Scientist: The target is a cupin domain-containing protein from a Chloroflexota bacterium: MANAIRLSEFKEFDARRPVSKLLYDSDKCRLVLFCLEPGQEISPHTSTSEVVFYGVDGECTVLVGDDTVSLQQQTIVTCPPNLPHGIKTVTRAVVMAVIAPRP

The starting design is a 94-residue minibinder: QPIRLSDLSEERIRRLSREELIDVYDQFLNIAYQIALLSGEEPEESTAEERRAEADKLSDESLREFIRRAYRAYKSGIPITPELMRELREKARQ

In silico complex, binder last:
Amino acid sequence: MANAIRLSEFKEFDARRPVSKLLYDSDKCRLVLFCLEPGQEISPHTSTSEVVFYGVDGECTVLVGDDTVSLQQQTIVTCPPNLPHGIKTVTRAVVMAVIAPRP
Amino acid sequence: QPIRLSDLSEERIRRLSREELIDVYDQFLNIAYQIALLSGEEPEESTAEERRAEADKLSDESLREFIRRAYRAYKSGIPITPELMRELREKARQ
């Protein structure tokens, strides 16, 4: 049976910190929704997984290695494994991340 | 009102009120949670209320030492990982 996940049901913001929602988690991949107010960020870090960011709402910038790339609505930014990646807001933003493979 | 981690300093940390100490403690734990999620690792599941309740059991001195250590790692560009946070929490409980 197919499962549908409606992102609108998971959007939630907090003035003190980014809100992170685990949408889907299997032994092969993970989907996470991040809801960020202006000024909030997801700190840069490195992992062994590939990460794909999809812009749901608003605009942010994504760090990929030494580069920064705009992530707007209906935009995809791919992050190879073992490169630093992170997110900084430009506006209030909603970003979905796909993490694969699971370590 | 919330203290931004970019505005911290050794001097500022010495002067944080208990409410501010608890808030900053929670902010560092939140960074580790985000890193766990994006790394595909197993995150520690806790609510903001649970994390604040845990922090509330620590003395001001223990919270301040935790924050000082986390801040030094953060300023140095060391990732605020779940492992680092577990180590620092263990030390704070001693």

Where do they meet?

Colleague: Mainly along the binder's second helix, which lies against target strands bearing Val32, Phe34, Phe53 and Ile99. Target loops supply Arg16, Arg17, Pro18 and the stretch from Glu41 to Ser47. All structures and binding effects here are computed, not measured.

Scientist: Take Leu38→Phe/Ser39→Asp/Glu41→Gly in the binder. Leu38 sits among target Phe34, His45, Phe53 and Ile99, Ser39 grazes the pocket's rim, and Glu41 has a backbone hydrogen bond with target Arg30. What happens?

Colleague: Predicted binding is about the same, so the starting design stays. Phe38 also reaches target Val51 and His85, but Gly41 loses the Arg30 bond. The pocket seems to accept a larger hydrophobe, though gains and losses may cancel.

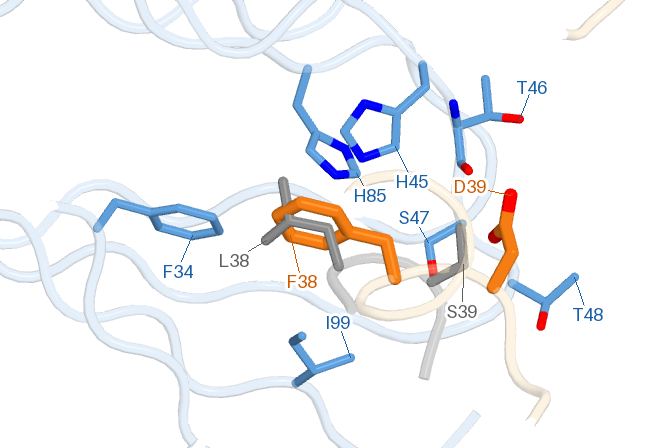
Leu38→Phe/Ser39→Asp by target Phe34, His45 and Ile99, with old side chains gray, new ones orange and target residues blue. Dashes in these pictures mark polar contacts in a single prediction; the text goes by what most predictions agree on, which may be fewer bonds.

Scientist: What about Tyr33→Leu/Ala48→Gly/Arg51→Gln? Tyr33 brushes target Ser20, Ala48 has no lasting contact, and Arg51, in the third helix, is near target Arg17.

Colleague: Again little change is predicted, and nothing is kept. Gln51 removes a like-charge pairing, apparently without net benefit.

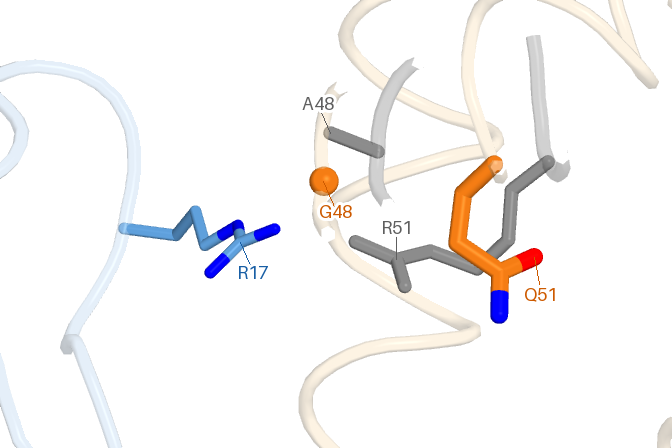
Arg51→Gln/Ala48→Gly with target Arg17.

Scientist: And Asn30→His/Leu37→Tyr/Glu42→Asp? Asn30 rests against target Arg17, Leu37 contacts target Val32 and Arg30, and Glu42 is near target Asp25.

Colleague: That is predicted to bind far worse, with no reliable placement on the target. Bulkier rings at 30 or 37 may crowd the helix off, but neither is tested alone.

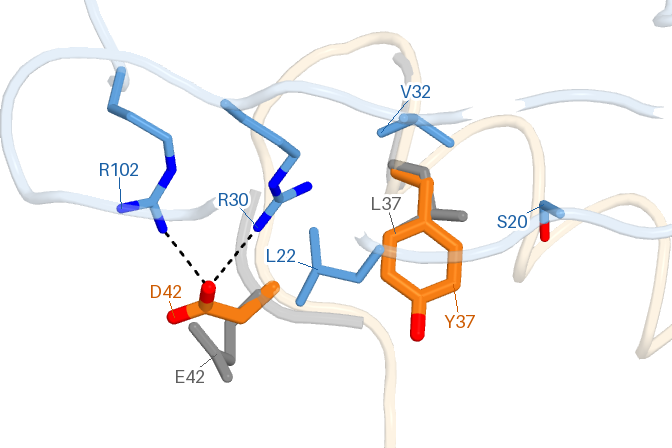
Leu37→Tyr/Glu42→Asp near target Arg30, Val32 and Arg102.

Scientist: How does Asp26→Glu/Asn30→Arg/Glu41→Leu fare? Asp26 forms a salt bridge with target Arg17, which Asn30 also touches, and Glu41 has its Arg30 bond.

Colleague: Far worse in the prediction, and the binding mode is uncertain. Arg30 on the binder would put positive charge beside the target's arginines, a plausible source of repulsion.

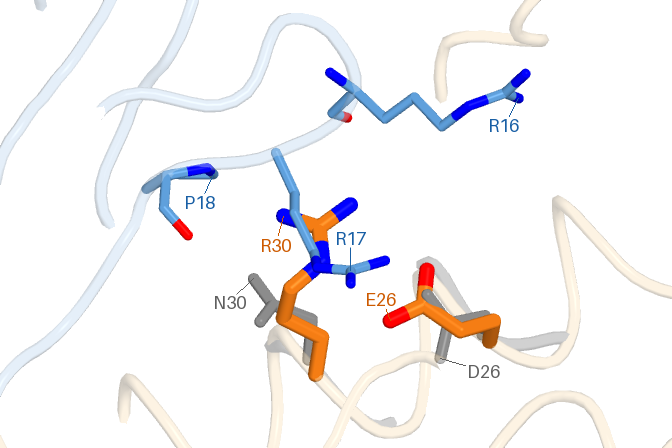
Asn30→Arg/Asp26→Glu laid onto the earlier design's pose, with target Arg16, Arg17 and Pro18.

Scientist: Consider Gln34→Tyr/Ala48→Ser/Arg52→Thr. Gln34 lies against target Pro18 and Ile42, while the others make no lasting contact.

Colleague: This is predicted to bind better and becomes the best design so far. Tyr34 leans on target Ile42 and hydrogen-bonds to Ser43 and the Glu41 backbone, while Ser48 bonds to target Arg17. Either could help; Thr52 stays clear of the target.

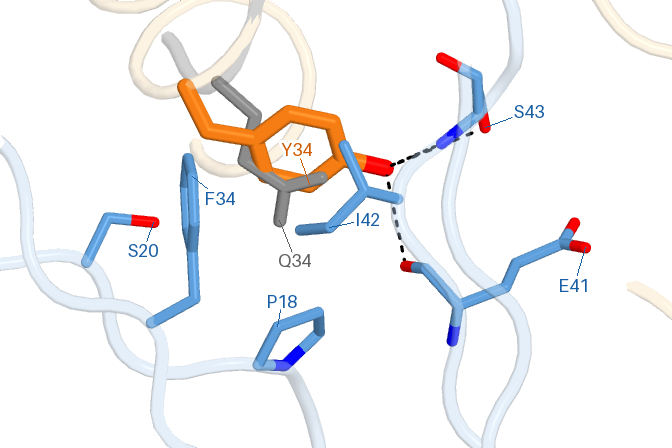
Gln34→Tyr among target Pro18, Glu41, Ile42 and Ser43.

Scientist: From there, what about Arg4→Lys/Asn30→Gln/Leu38→Val? Arg4 skims target Pro38 and Gly39, Asn30 now also bonds to the target Pro18 backbone, and Leu38 occupies the pocket.

Colleague: Conservative as they look, the design is predicted to bind far worse and finds no dependable position. Valine may underfill the pocket, or glutamine may be too long for the Pro18 bond.

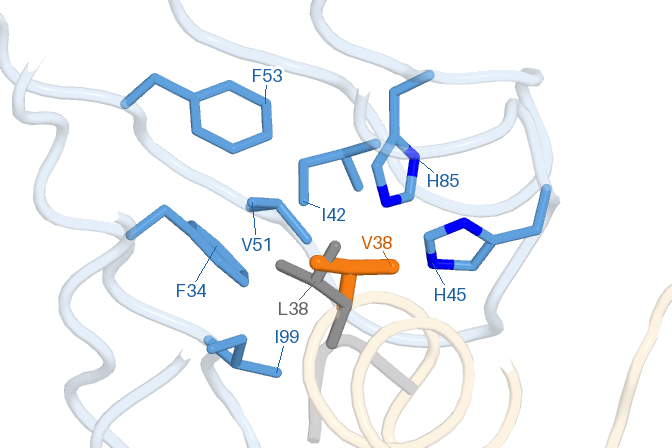
Leu38→Val laid onto the earlier design's pose, among target Phe34, His45, Phe53 and Ile99.

Scientist: And Tyr34→Ser/Leu37→His/Gly40→Leu? Tyr34 holds the target's Ser43 loop, Leu37 touches target Val32, and the Gly40 backbone bonds to target Arg102.

Colleague: Predicted binding is far worse, with no trustworthy arrangement. Serine and histidine offer less hydrophobic surface, and leucine may resist the turn that glycine permits just past the helix.

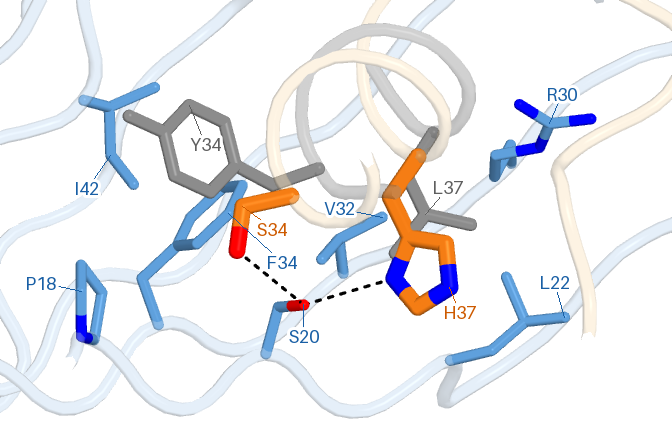
Leu37→His/Tyr34→Ser near target Pro18, Val32, Phe34 and Ile42.

Scientist: What does Leu37→Gln/Leu38→Asn/Glu41→Asp do? The leucines meet the target's hydrophobic strands, and Glu41 bonds to target Arg30.

Colleague: It is predicted to bind far worse, and where it sits is unclear. Burying polar amides against hydrocarbon probably costs them their hydrogen bonds to water with little in return.

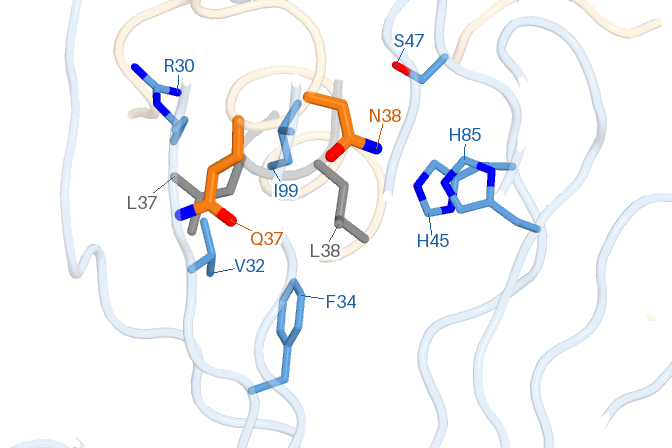
Leu38→Asn/Leu37→Gln near target Val32, Phe34, His45 and Ile99.

Scientist: How about Ile3→Ala/Pro79→Asp? Both are loop residues without lasting target contacts.

Colleague: Binding is predicted to be better, and both carry forward. Asp79 meets target His45, and binder Tyr74 gains a hydrogen bond to target Ser43. The loop may settle closer, though a contribution from Ala3, still out of contact, cannot be excluded.

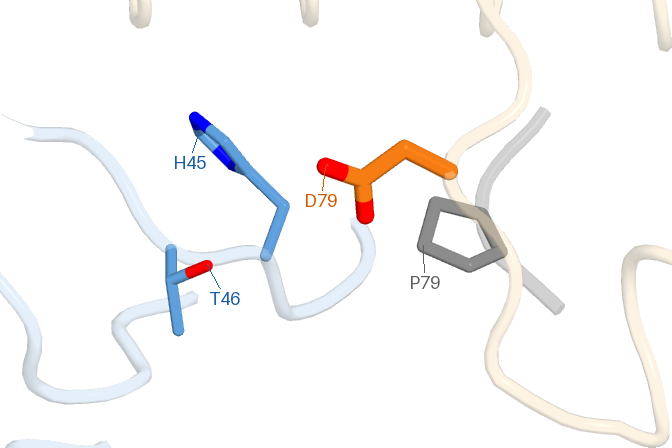
Pro79→Asp beside target His45 and Thr46.

Scientist: Next is Ile31→Asn/Arg51→Tyr/Ile80→Leu. Only Ile31 reaches the target, glancing off Ser43.

Colleague: This one is predicted to bind better, making it the best design so far. Asn31 hydrogen-bonds to both the backbone and side chain of target Ser43, which Leu80 brushes; Tyr51 makes no lasting contact. An amide likely suits this polar loop, although some contacts with target Arg17 are lost.

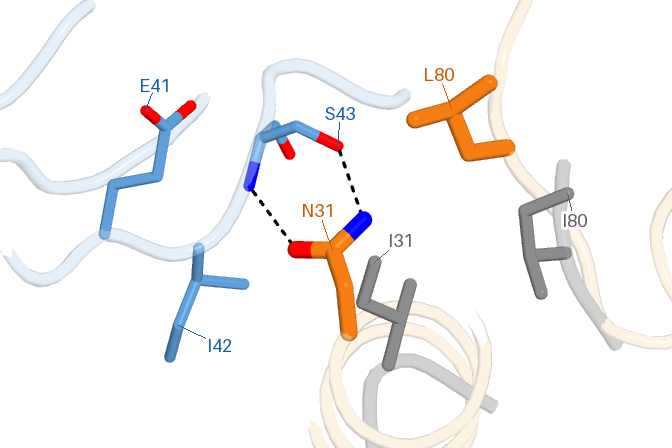
Ile31→Asn/Ile80→Leu by target Glu41, Ile42 and Ser43.

Scientist: And Asp26→Gln/Tyr34→Pro/Leu38→Ala? Asp26 pairs with target Arg17, Tyr34 now covers target Pro18, Ser20, Phe34 and Ile42, and Leu38 fills the pocket.

Colleague: The design is predicted to bind far worse. Gln26 trades the salt bridge for contact with target Arg16, Pro34 keeps only target Phe34 and Ile42, and Ala38 loses the pocket contacts. Lost burial is a likely cause, and proline may also distort the helix.

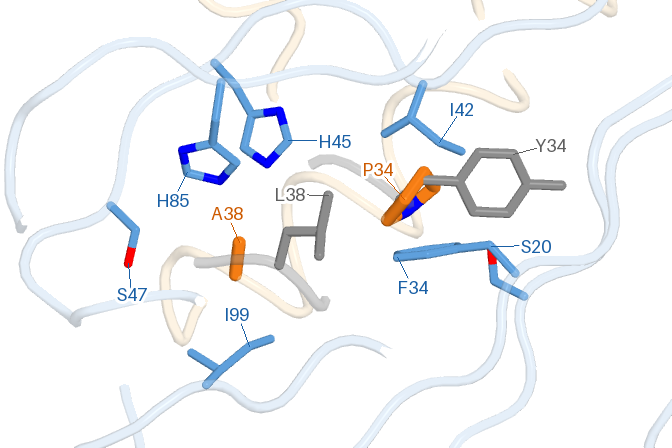
Leu38→Ala/Tyr34→Pro near target Phe34, Ile42, His45 and Ile99.

Scientist: What about Arg4→His/Glu19→Gln/Asn31→Tyr? Arg4 now bonds to the target backbone at Ala15 and Pro38, Glu19 grazes target Arg16, and Asn31 holds target Ser43.

Colleague: Far worse binding is predicted, and the binder shifts. His4 and Gln19 lose contact, while Tyr31 rests against target Ser43 without hydrogen bonds. Losing polar anchors at both places may explain the movement.

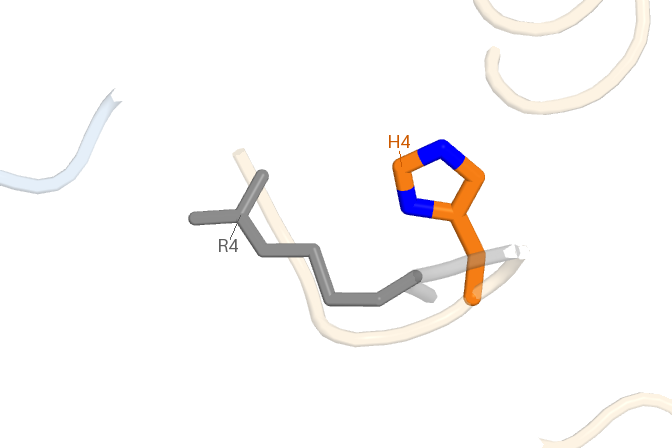
Arg4→His, with the old binder laid onto the new pose and no target residue near enough to draw.

Scientist: Take Arg4→Gln/Leu38→His/Glu41→Asp, which replaces that same arginine, the pocket leucine and the residue bonded to target Arg30.

Colleague: It is predicted to bind far worse. His38 stays in the pocket and even hydrogen-bonds to target His45 and His85, but Gln4 loses the backbone bonds and Asp41 lets go of Arg30. The new bonds may not repay those losses and the burial of a polar ring.

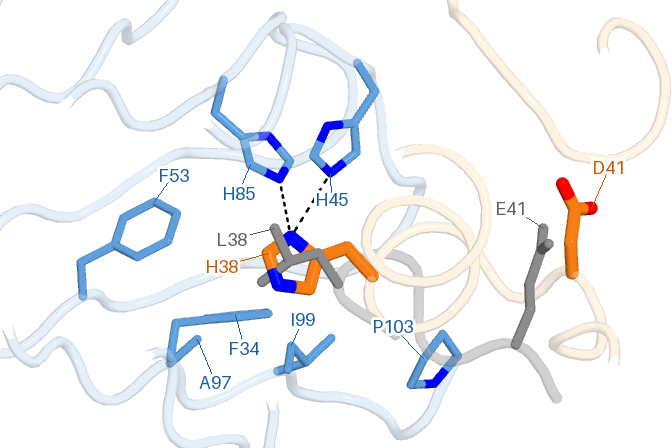
Leu38→His/Glu41→Asp with target Phe34, His45, Phe53 and His85.

Scientist: How does Asn31→Gln/Tyr34→Leu/Glu41→Lys do? Asn31 bonds to target Ser43, Tyr34 spans target Pro18 to Ile42, and Glu41 has its backbone bond.

Colleague: It is predicted to bind better, and is now the best design so far. Gln31 reaches the backbone of target Glu41 and Ser43, Leu34 nestles against target Pro18, Phe34 and Ile42, and Lys41 keeps the Arg30 bond. Position 34 apparently needs hydrophobic bulk more than a hydroxyl, though the credit cannot be divided.

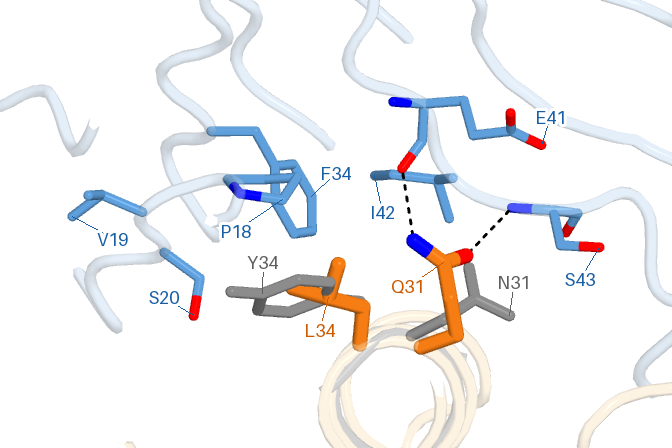
Tyr34→Leu/Asn31→Gln among target Pro18, Phe34, Glu41, Ile42 and Ser43.

Scientist: And Gln31→Tyr/Ile35→Val/Ser48→Gln? Gln31 has those backbone bonds, Ile35 touches target His45, and Ser48 now bonds to target Arg16.

Colleague: Predicted binding becomes far worse. Val35 keeps its contact and Tyr31 bonds to target Glu41, but the backbone bonds and the Arg16 bond disappear. As before, tyrosine seems a poor stand-in for an amide at 31.

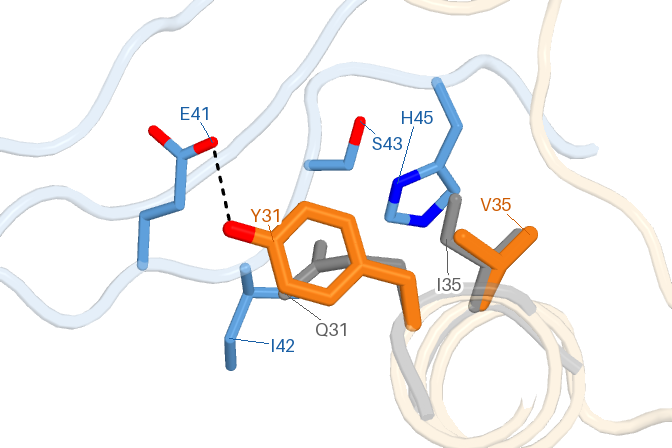
Gln31→Tyr/Ile35→Val by target Glu41, Ser43 and His45.

Scientist: What of Asp26→Glu/Tyr74→Arg/Leu80→His? Asp26 pairs with target Arg16 and Arg17, Tyr74 in the fourth helix lies against and bonds to target Glu41, and Leu80 covers target Ser43.

Colleague: That design is predicted to bind far worse, although Glu26 keeps the salt bridges and Arg74 adds one with target Glu41. His80 loses contact, as does binder Pro2 with target Arg16. Lost packing may matter, but the contacts explain the size of the drop poorly.

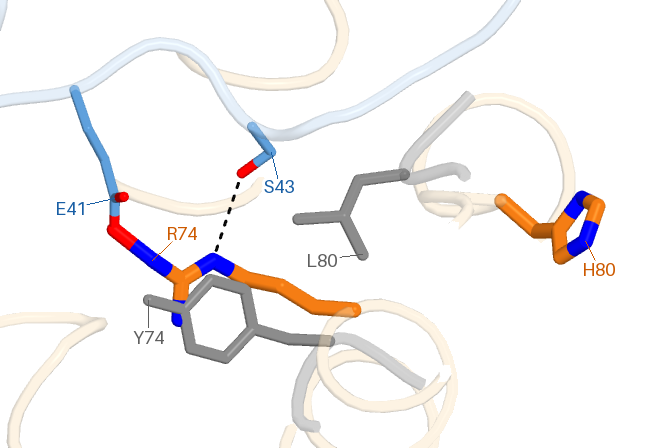
Tyr74→Arg/Leu80→His near target Glu41 and Ser43.

Scientist: Consider Arg4→Phe/Lys41→Glu/Asp79→Pro. Arg4 rests on target Gly39, Lys41 bonds to target Arg30, and Asp79 touches target His45 and bonds to the Thr46 backbone.

Colleague: It is predicted to bind worse. Most contacts survive, but Pro79 lacks the Thr46 bond. That fits a useful role for aspartate there, without isolating it.

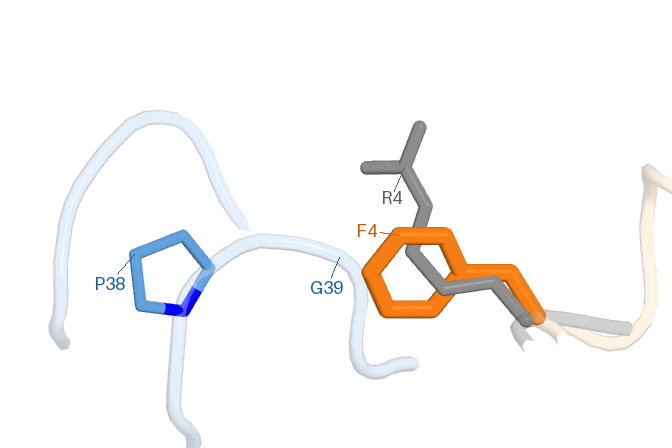
Arg4→Phe beside target Pro38 and Gly39.

Scientist: And Arg4→Gln/Leu37→Thr/Lys41→Arg? Arg4 touches target Gly39, and the other two make backbone bonds with target Arg30.

Colleague: Worse binding is predicted here too. Both backbone bonds remain and Thr37 touches target Val32, while Gln4 only skims Gly39. These small differences offer no clear explanation.

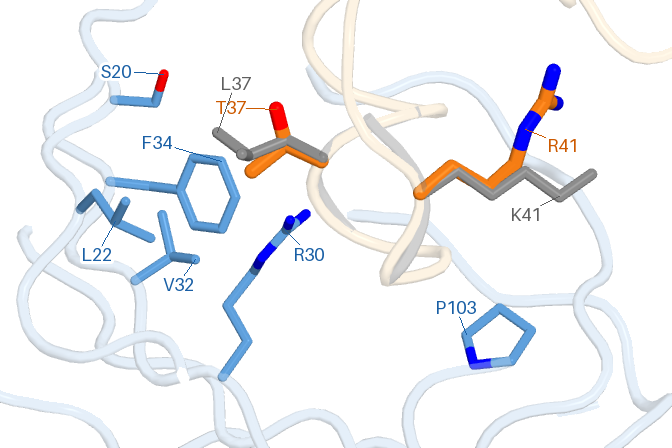
Leu37→Thr/Lys41→Arg near target Arg30, Val32 and Phe34.

Scientist: Which design is best overall?

Colleague: The one that gained Gln31, Leu34 and Lys41. It has a confidently modelled interface and is predicted to bind far better than the start: QPARLSDLSEERIRRLSREELIDVYDQFLNQAYLIALLSGKEPEESTSEEYTAEADKLSDESLREFIRRAYRAYKSGIDLTPELMRELREKARQ

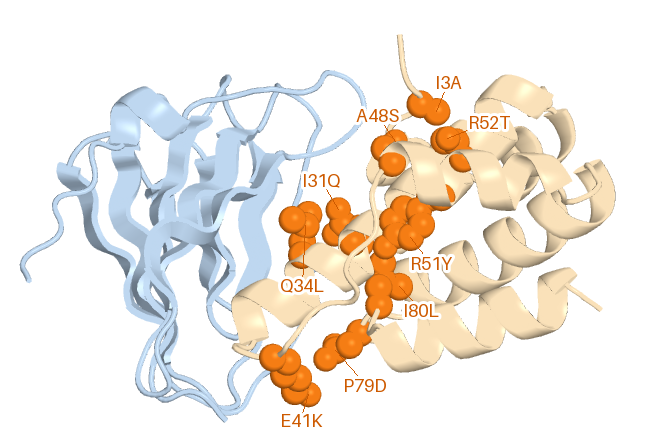
The final complex, with the target pale blue, the binder pale orange and side chains that differ from the start as orange spheres.

Scientist: So what does this target want from a binder?

Colleague: The predictions favor a hydrophobic center on the second helix. Position 38 wants leucine, or perhaps phenylalanine, in the pocket of target Phe34, His45, Phe53 and Ile99. Position 34 wants leucine or tyrosine against target Ile42, and leucine is the preferred residue at 37.

Around that center they favor polar partners: glutamine or asparagine at 31 for the target's Ser43 loop, Asp26 and Ser48 for target Arg16 and Arg17, and Asp79 by target His45 and Thr46. Tyr74 and Leu80 cover the edge, while the backbone at 37, 40 and 41 engages target Arg30 and Arg102.

They disfavor small or polar residues at 38, serine or proline at 34, tyrosine at 31 and anything larger than asparagine at 30. Every design replacing Arg4 is also predicted to bind worse. Because substitutions always come in groups, these are patterns across designs, and an added hydrogen bond or salt bridge is no guarantee of better predicted binding.